# Designing a minibinder against a fungal cupin barrel

The target is a fungal Cupin 2 conserved barrel domain-containing protein, and the sequence used here may represent just one domain of it.

Target sequence: MARREKEEEVRSWGFSHVFTWADGPNAYYSPHTHNGLTTHLILKGQLTIMYPGDDAPEKETFGVGSRIDVDAGRVHEVWIGDGGCTYVIGEK

The site spans several of its β-strands, nearby loops and a helix at its N-terminus. The binder is an 84-residue miniprotein.

Starting binder: QNSPSNAIVYLTMKDDATEKDIEEMKSKVRALGLIVEPVDDNVYGVAVDREVKDDKELKEVREELAEKFKEYIKDAEANYFNPA

Here is the predicted structure of the unmutated complex.
Amino acid sequence: MARREKEEEVRSWGFSHVFTWADGPNAYYSPHTHNGLTTHLILKGQLTIMYPGDDAPEKETFGVGSRIDVDAGRVHEVWIGDGGCTYVIGEK
Amino acid sequence: QNSPSNAIVYLTMKDDATEKDIEEMKSKVRALGLIVEPVDDNVYGVAVDREVKDDKELKEVREELAEKFKEYIKDAEANYFNPA
């Protein structure tokens, strides 16, 4: 129910491919990129992101209600919180 | 879209599914070597470790999982999957 509503919200932001995923506790995504702009709307839990290509990389942690946009081609690294993280992904 | 992508299948459990039914479903998904996570009330996302290249293959994956888990679920949907 809430999933569908939040997916429609992300579509309203202009993202054509939208889906929901949940990572379990402490899941890890090593440095990687996406071909287009992506967005992440946090529904439950927390995730931490860092951009190792920046001059002074700094981890930032985001919780429920946060929107996280990652530019096309921007290298990023992600740590999922101890309680997991459910989020809606939008891809352009 | 012709680029290879993994698939996710959303399984909606039957209204009368018990905690035991849900745990059995999860165990069977994991026995297939797949990841299963709760994505919404009564809905579980299954990350399918198989490349799909178009909507035809996506539909085949959806139908395969729908049949395998038909005793537990009332609906199945599929989508292309590229997480975080």

At the outset, binder I8, I35, E37, V39, A47 and F81 gather around target W21. The binder's fourth strand meets target H17 and V18, and its C-terminal tail reaches target Y29 and H32. All structures and binding effects described here are computed, and none has been measured. Each design makes one substitution in the baseline, the best binder up to that point, and is compared with it.

## Strand 2 and the loop after strand 3

Problem: What does V39L do on the binder's second strand?

Solution: It is expected to reduce affinity, so V39 stays. Valine rests against target W21, while leucine touches both W21 and A22. The extra contact brings no advantage, possibly because valine's compact, β-branched shape suits this strand position better.

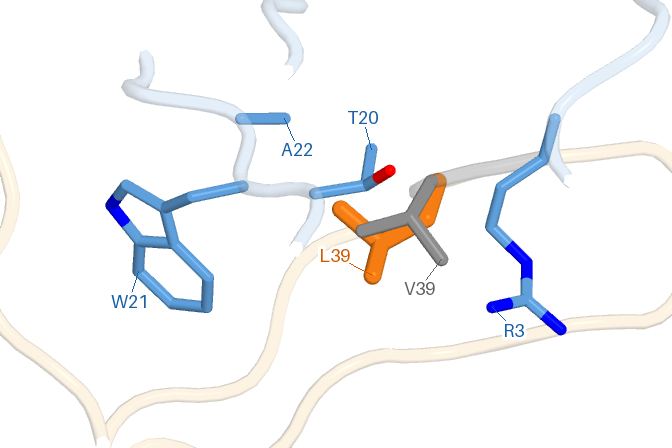
V39L near target R3, T20, W21 and A22, with the old side chain in gray, the new one in orange and target residues in blue. Only one of the repeated predictions is pictured each time, with dashes for its possible hydrogen bonds; the text follows the consensus of the predictions, so the two can differ.

Problem: How does D49S, in a binder loop, affect the interaction?

Solution: Predicted affinity is about the same, and the baseline keeps D49. Neither aspartate nor serine holds a lasting contact with the target. A salt bridge appears elsewhere, between binder E77 and target R3, without a clear benefit.

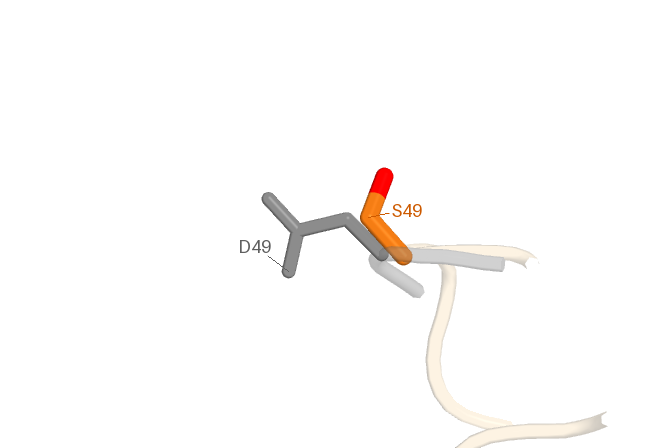
D49S, with no target residue close enough to be drawn.

Problem: What happens when E37D shortens an acidic side chain on strand 2?

Solution: The modelled interaction gets weaker, and the substitution is dropped. Glutamate lies against target W21 and A22, whereas the aspartate design cannot be placed reliably on the target. Since the charge is unchanged, the loss may reflect shorter reach or aspartate's poorer fit to β-strands.

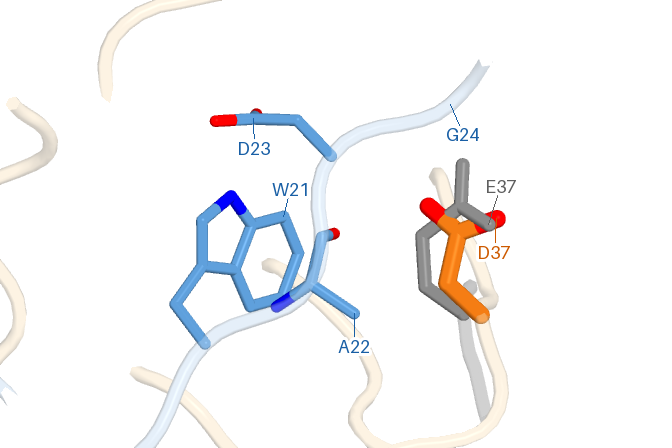
E37D beside target W21, A22, D23 and G24.

## Strands 1 and 2, facing target T20 to D23

Problem: What follows from I8E, which puts a charge on strand 1?

Solution: Predicted affinity falls, so I8 is retained. Isoleucine presses against target W21, but glutamate finds no steady partner and the binder shifts. Binder I35 and E37 lose W21 as well, and binder Y10 loses its hydrogen bond to the target T20 backbone. New contacts, from binder K59 to target E91 and from binder R62 and E77 to target H17, do not compensate. A nonpolar side chain here probably helps seat the sheet on the tryptophan.

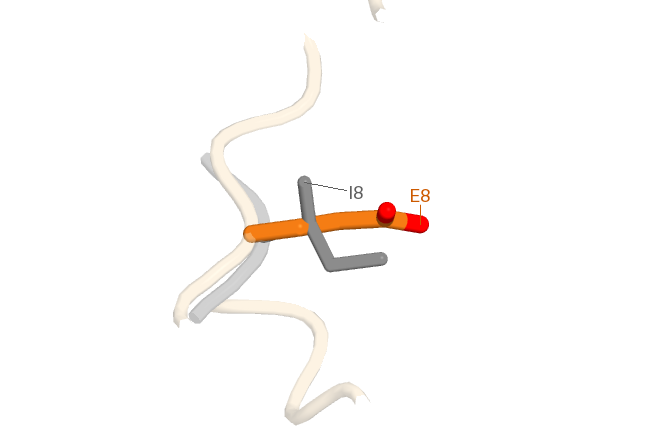
I8E, with the old binder laid onto the new pose and no target residue near enough to draw.

Problem: How does the design fare with Y10E, further along strand 1?

Solution: This substitution is predicted to be harmful and is not kept. Tyrosine lies against target T20 and hydrogen-bonds to its backbone; with glutamate, the binding arrangement becomes uncertain. Glutamate has neither the broad ring nor the hydrogen-donating hydroxyl, and either absence could matter.

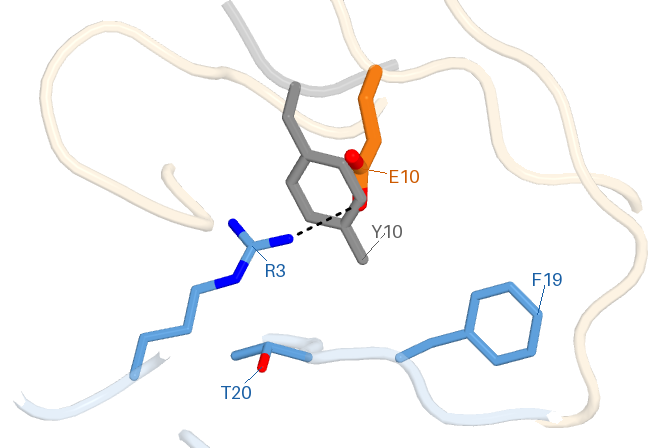
Y10E with target R3, F19 and T20.

Problem: What is the effect of V39E on strand 2?

Solution: Affinity is expected to drop, leaving the baseline unchanged. Valine's contact with target W21 gives way to a complex with no dependable geometry. Burying a carboxylate beside the ring probably costs favorable interactions with water. Together with V39L, this suggests a preference for a small nonpolar residue.

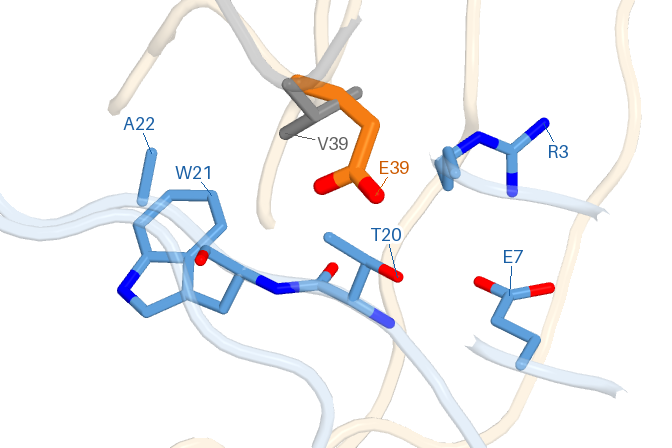
V39E laid onto the earlier design's pose, with target R3, E7, T20, W21 and A22.

Problem: What does reversing a strand 2 charge with E37R do?

Solution: It is expected to enhance affinity, and this design becomes the baseline. Arginine keeps the contacts with target W21 and A22 and adds hydrogen bonds to the backbone of target A22 and D23. Its long stem can lie along a ring while its tip donates hydrogen bonds, which plausibly explains the gain. Elsewhere, binder Y10 now touches target R3, and binder D75 and E77 form salt bridges with target R4 and R3, respectively. Binder A84 loses its hold on target Y87.

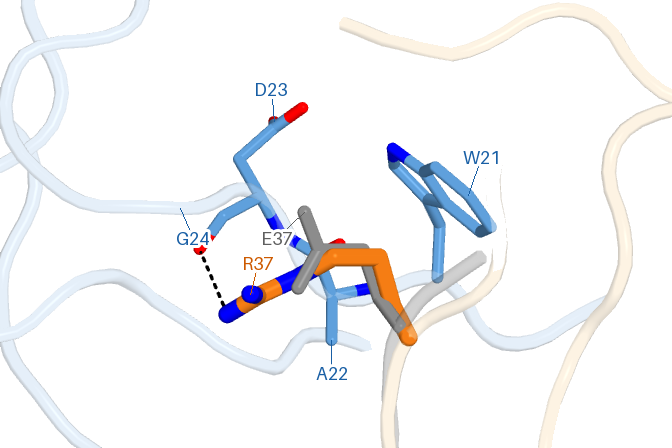
E37R alongside target W21, A22, D23 and G24.

## Strand 4 and the polar contacts across the sheet

Problem: What happens when N79G removes a side chain from strand 4?

Solution: Predicted affinity falls, so the E37R baseline stands. Asparagine hydrogen-bonds to target H17 and the backbone of target V18. Glycine makes no lasting contact, and neighboring binder Y80 loses its backbone bond to H17. Binder N82 gains bonds to target H34 and E91, and binder A84 meets target V78, but these do not offset the change. Glycine's flexibility may also loosen the strand.

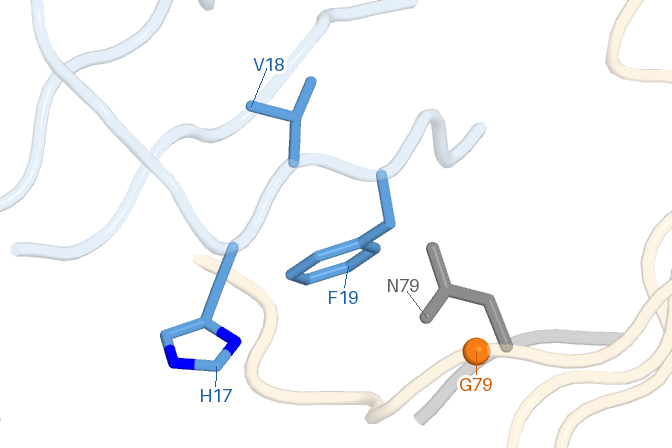
N79G opposite target H17, V18 and F19.

Problem: Back on strand 2, how does R37T compare with the baseline?

Solution: The modelled interaction gets much weaker, and R37 stays. Threonine still touches target W21 and A22 and bonds to the A22 backbone, but the bond to target D23 is gone. This points to the value of arginine's reach, although one missing bond may not account for so large a drop.

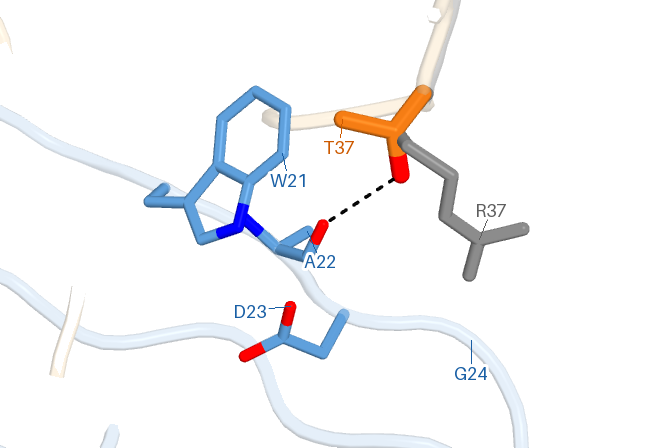
R37T next to target W21, A22, D23 and G24.

Problem: What does R37N do at the same position?

Solution: It is predicted to be harmful, and arginine is again retained. Asparagine keeps the contact and backbone bond with target A22 but reaches neither W21 nor D23. Binder Y10 also loses target R3, and binder D75 loses target R4. Short reach is again a likely cause, though the contacts do not explain why threonine suffers more.

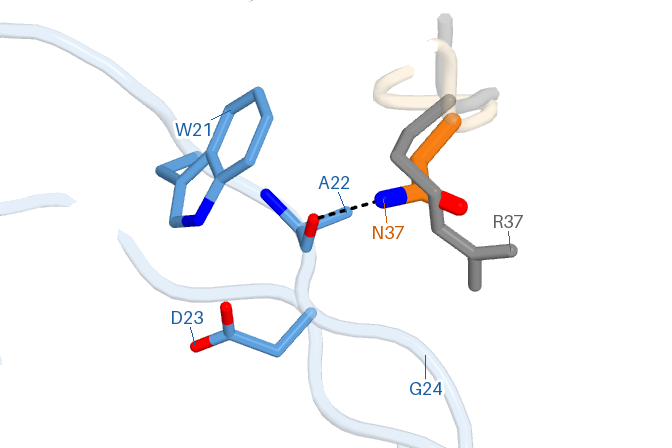
R37N with target W21, A22, D23 and G24.

Problem: How does Y80L on strand 4 change the interaction?

Solution: It is expected to reduce affinity, so Y80 remains. With tyrosine, the binder backbone hydrogen-bonds to target H17; leucine only grazes target H17 and F19. Because the lost bond comes from the main chain, tyrosine may act indirectly by holding the strand in position.

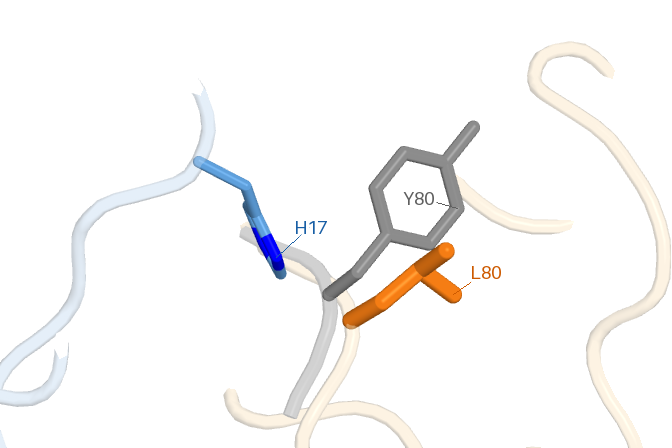
Y80L near target H17.

Problem: What comes of D75N, which neutralizes a charge on strand 4?

Solution: The change is predicted to be harmless but offers no clear gain, and the baseline keeps D75. Aspartate's salt bridge with target R4 disappears, and asparagine forms nothing stable in its place. That bridge therefore seems to contribute little, as is common for ion pairs exposed to water.

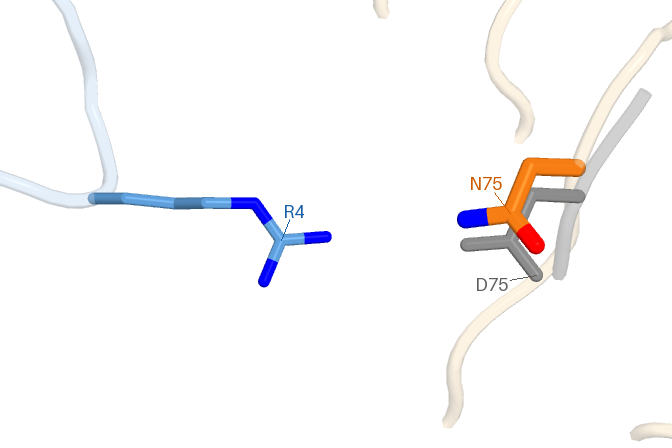
D75N beside target R4.

Problem: What does Y10E do on strand 1 now that the baseline carries R37?

Solution: Predicted affinity falls sharply, and Y10 is kept. Here tyrosine touches target R3 as well as T20 and still bonds to the T20 backbone. Glutamate could in principle pair with R3, yet the design again has no trustworthy placement. An opposite charge nearby appears to be no replacement for the ring and hydroxyl.

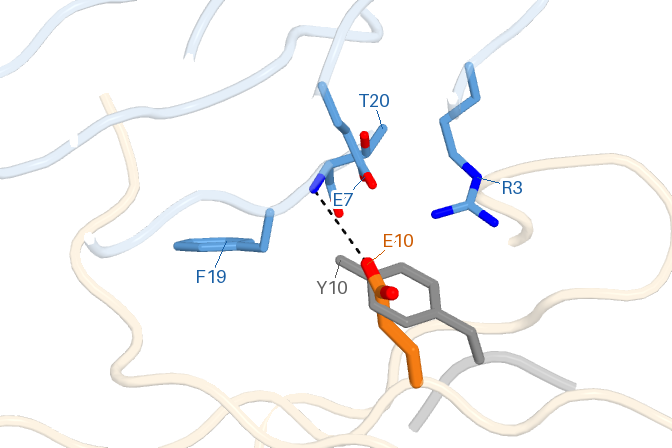
Y10E among target R3, E7, F19 and T20.

Problem: How does the design respond to N79T on strand 4?

Solution: Predicted affinity rises, making E37R+N79T the baseline. Threonine gives up asparagine's hydrogen bonds to target H17 and V18 and instead leans on target F19. In the tail, binder N82 touches and hydrogen-bonds to target E91, and the binder P83 backbone bonds to target H34. The bridge from binder D75 to target R4 is lost. Threonine favors β-strands and offers a methyl group to the aromatic ring, so it may settle both strand and tail.

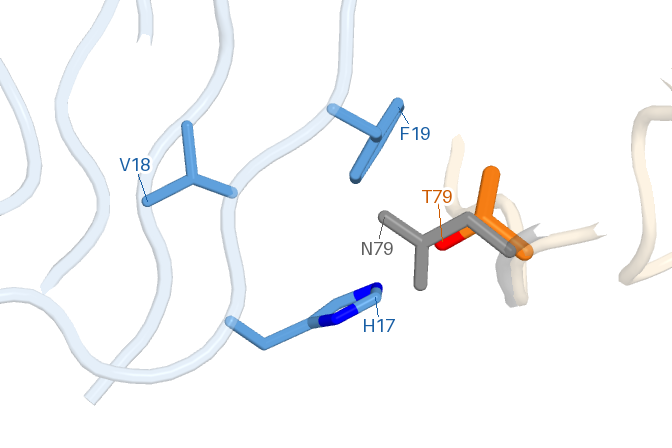
N79T facing target H17, V18 and F19.

Problem: What happens when T79Y places an aromatic ring there?

Solution: It is expected to reduce affinity greatly, so T79 stays. Tyrosine also contacts target F19, but three hydrogen bonds from the binder backbone vanish: Y80 to target H17, P83 to target H34 and A84 to target H40. A salt bridge from binder D40 to target R3 and a bond from binder A84 to target Y87 do not make up for them. The bulky ring probably displaces the strand and tail.

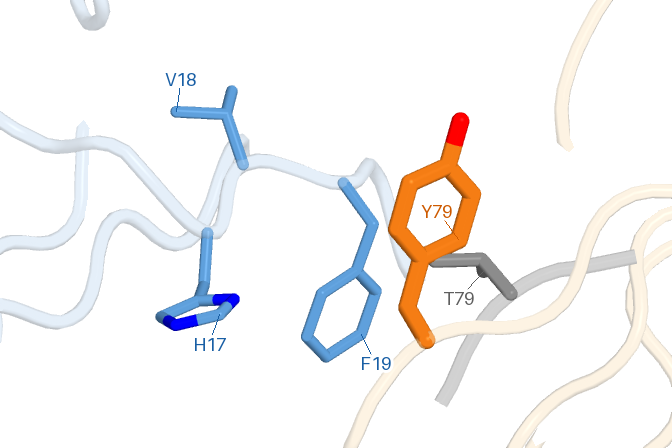
T79Y with target H17, V18 and F19.

## Strands 2 and 3 around target W21

Problem: What is the effect of A47L on the binder's third strand?

Solution: The modelled interaction gets stronger, and the baseline becomes E37R+N79T+A47L. Both alanine and leucine touch target W21, but leucine likely fills more of the space beside the ring. The gain comes despite the loss of the backbone bond from binder A84 to target H40.

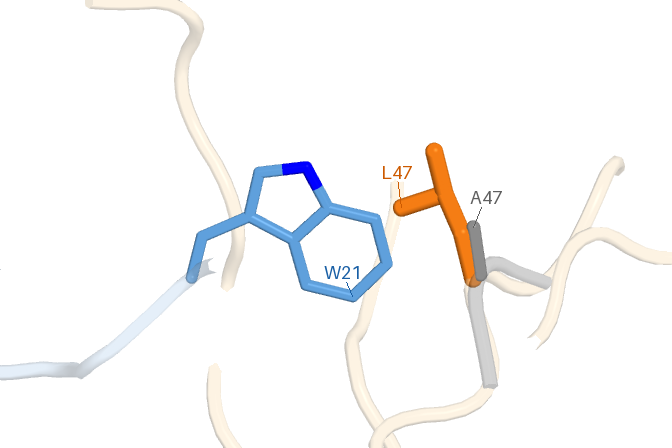
A47L beside target W21.

Problem: What does P38E do on strand 2?

Solution: Predicted affinity is essentially unchanged, and P38 is left in place. Proline only brushes target A22 and T86, and glutamate only A22. Side chains alternate sides along a strand, which may explain why this position accepts a charge that binder position 39 does not.

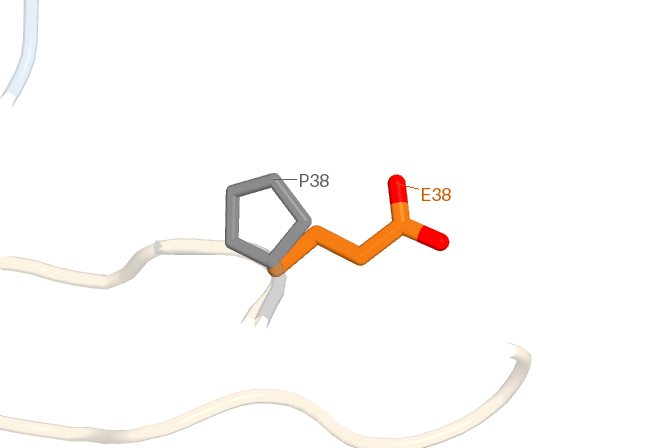
P38E, with no target residue within drawing distance.

Problem: How does L47V on strand 3 compare with the baseline?

Solution: It is predicted to be very harmful, so L47 is retained. Valine still touches target W21, but binder I8 loses target F19 and binder P83 loses its bond to target H34, while the bridge from binder D75 to target R4 returns. Size alone is an unlikely explanation, since the gap between leucine and the still smaller alanine is less marked. Valine's branching close to the backbone may fit this spot poorly.

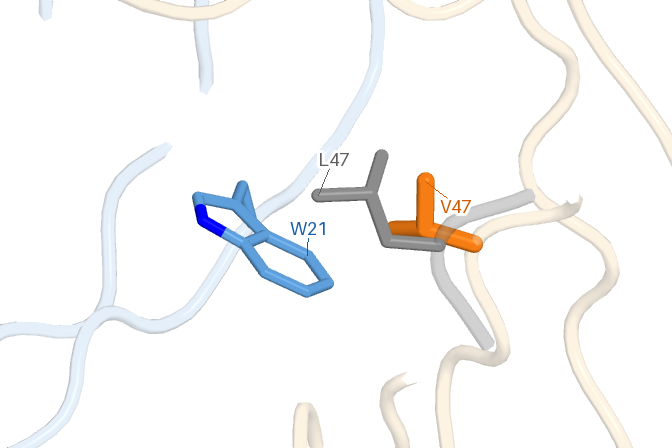
L47V next to target W21.

## The interface as a whole

The best design overall is E37R+N79T+A47L, whose predicted binding is far stronger than that of the starting binder and whose interface is modelled with confidence.

Final binder: QNSPSNAIVYLTMKDDATEKDIEEMKSKVRALGLIVRPVDDNVYGVLVDREVKDDKELKEVREELAEKFKEYIKDAEATYFNPA

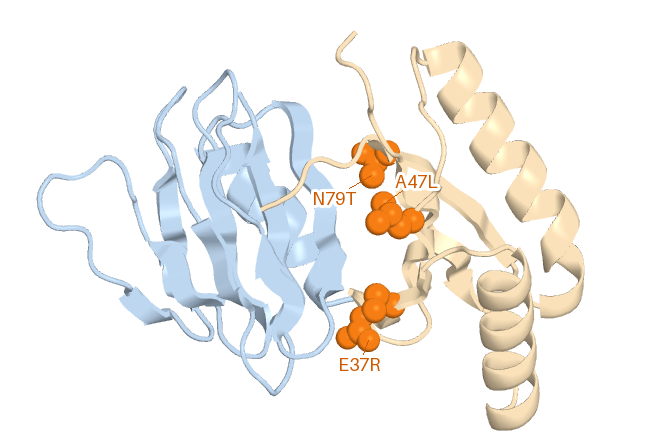
The whole final complex, with the target in pale blue, the binder in pale orange and the side chains that differ from the start as orange spheres.

The predictions favor a closely fitted nonpolar surface around target W21, supplied by binder I8, I35, V39, L47 and F81, with I8 and F81 also covering target F19. Shape matters at each spot: valine is preferred to leucine at binder position 39, and leucine to valine or alanine at 47.

Around that core, they favor hydrogen bonds to the target backbone, from tyrosine at binder position 10 to target T20 and from a long arginine at 37 to target A22 and D23. On strand 4, tyrosine at 80 preserves the backbone bond to target H17. Threonine is the best residue tried at 79, perhaps for its effect on the strand, since its contact with target F19 is not a steady feature of the final complex. Binder D40 holds target R3, and the binder tail from N82 to A84 engages target Y29, H32, H34, H76, Y87 and E91, although no substitution tests these binder positions.

Binder positions 38, 49 and 75 tolerate the substitutions tried. The predictions argue against glutamate at 8, 10 or 39, short side chains at 37, leucine at 80, and either glycine or a bulky tyrosine at 79.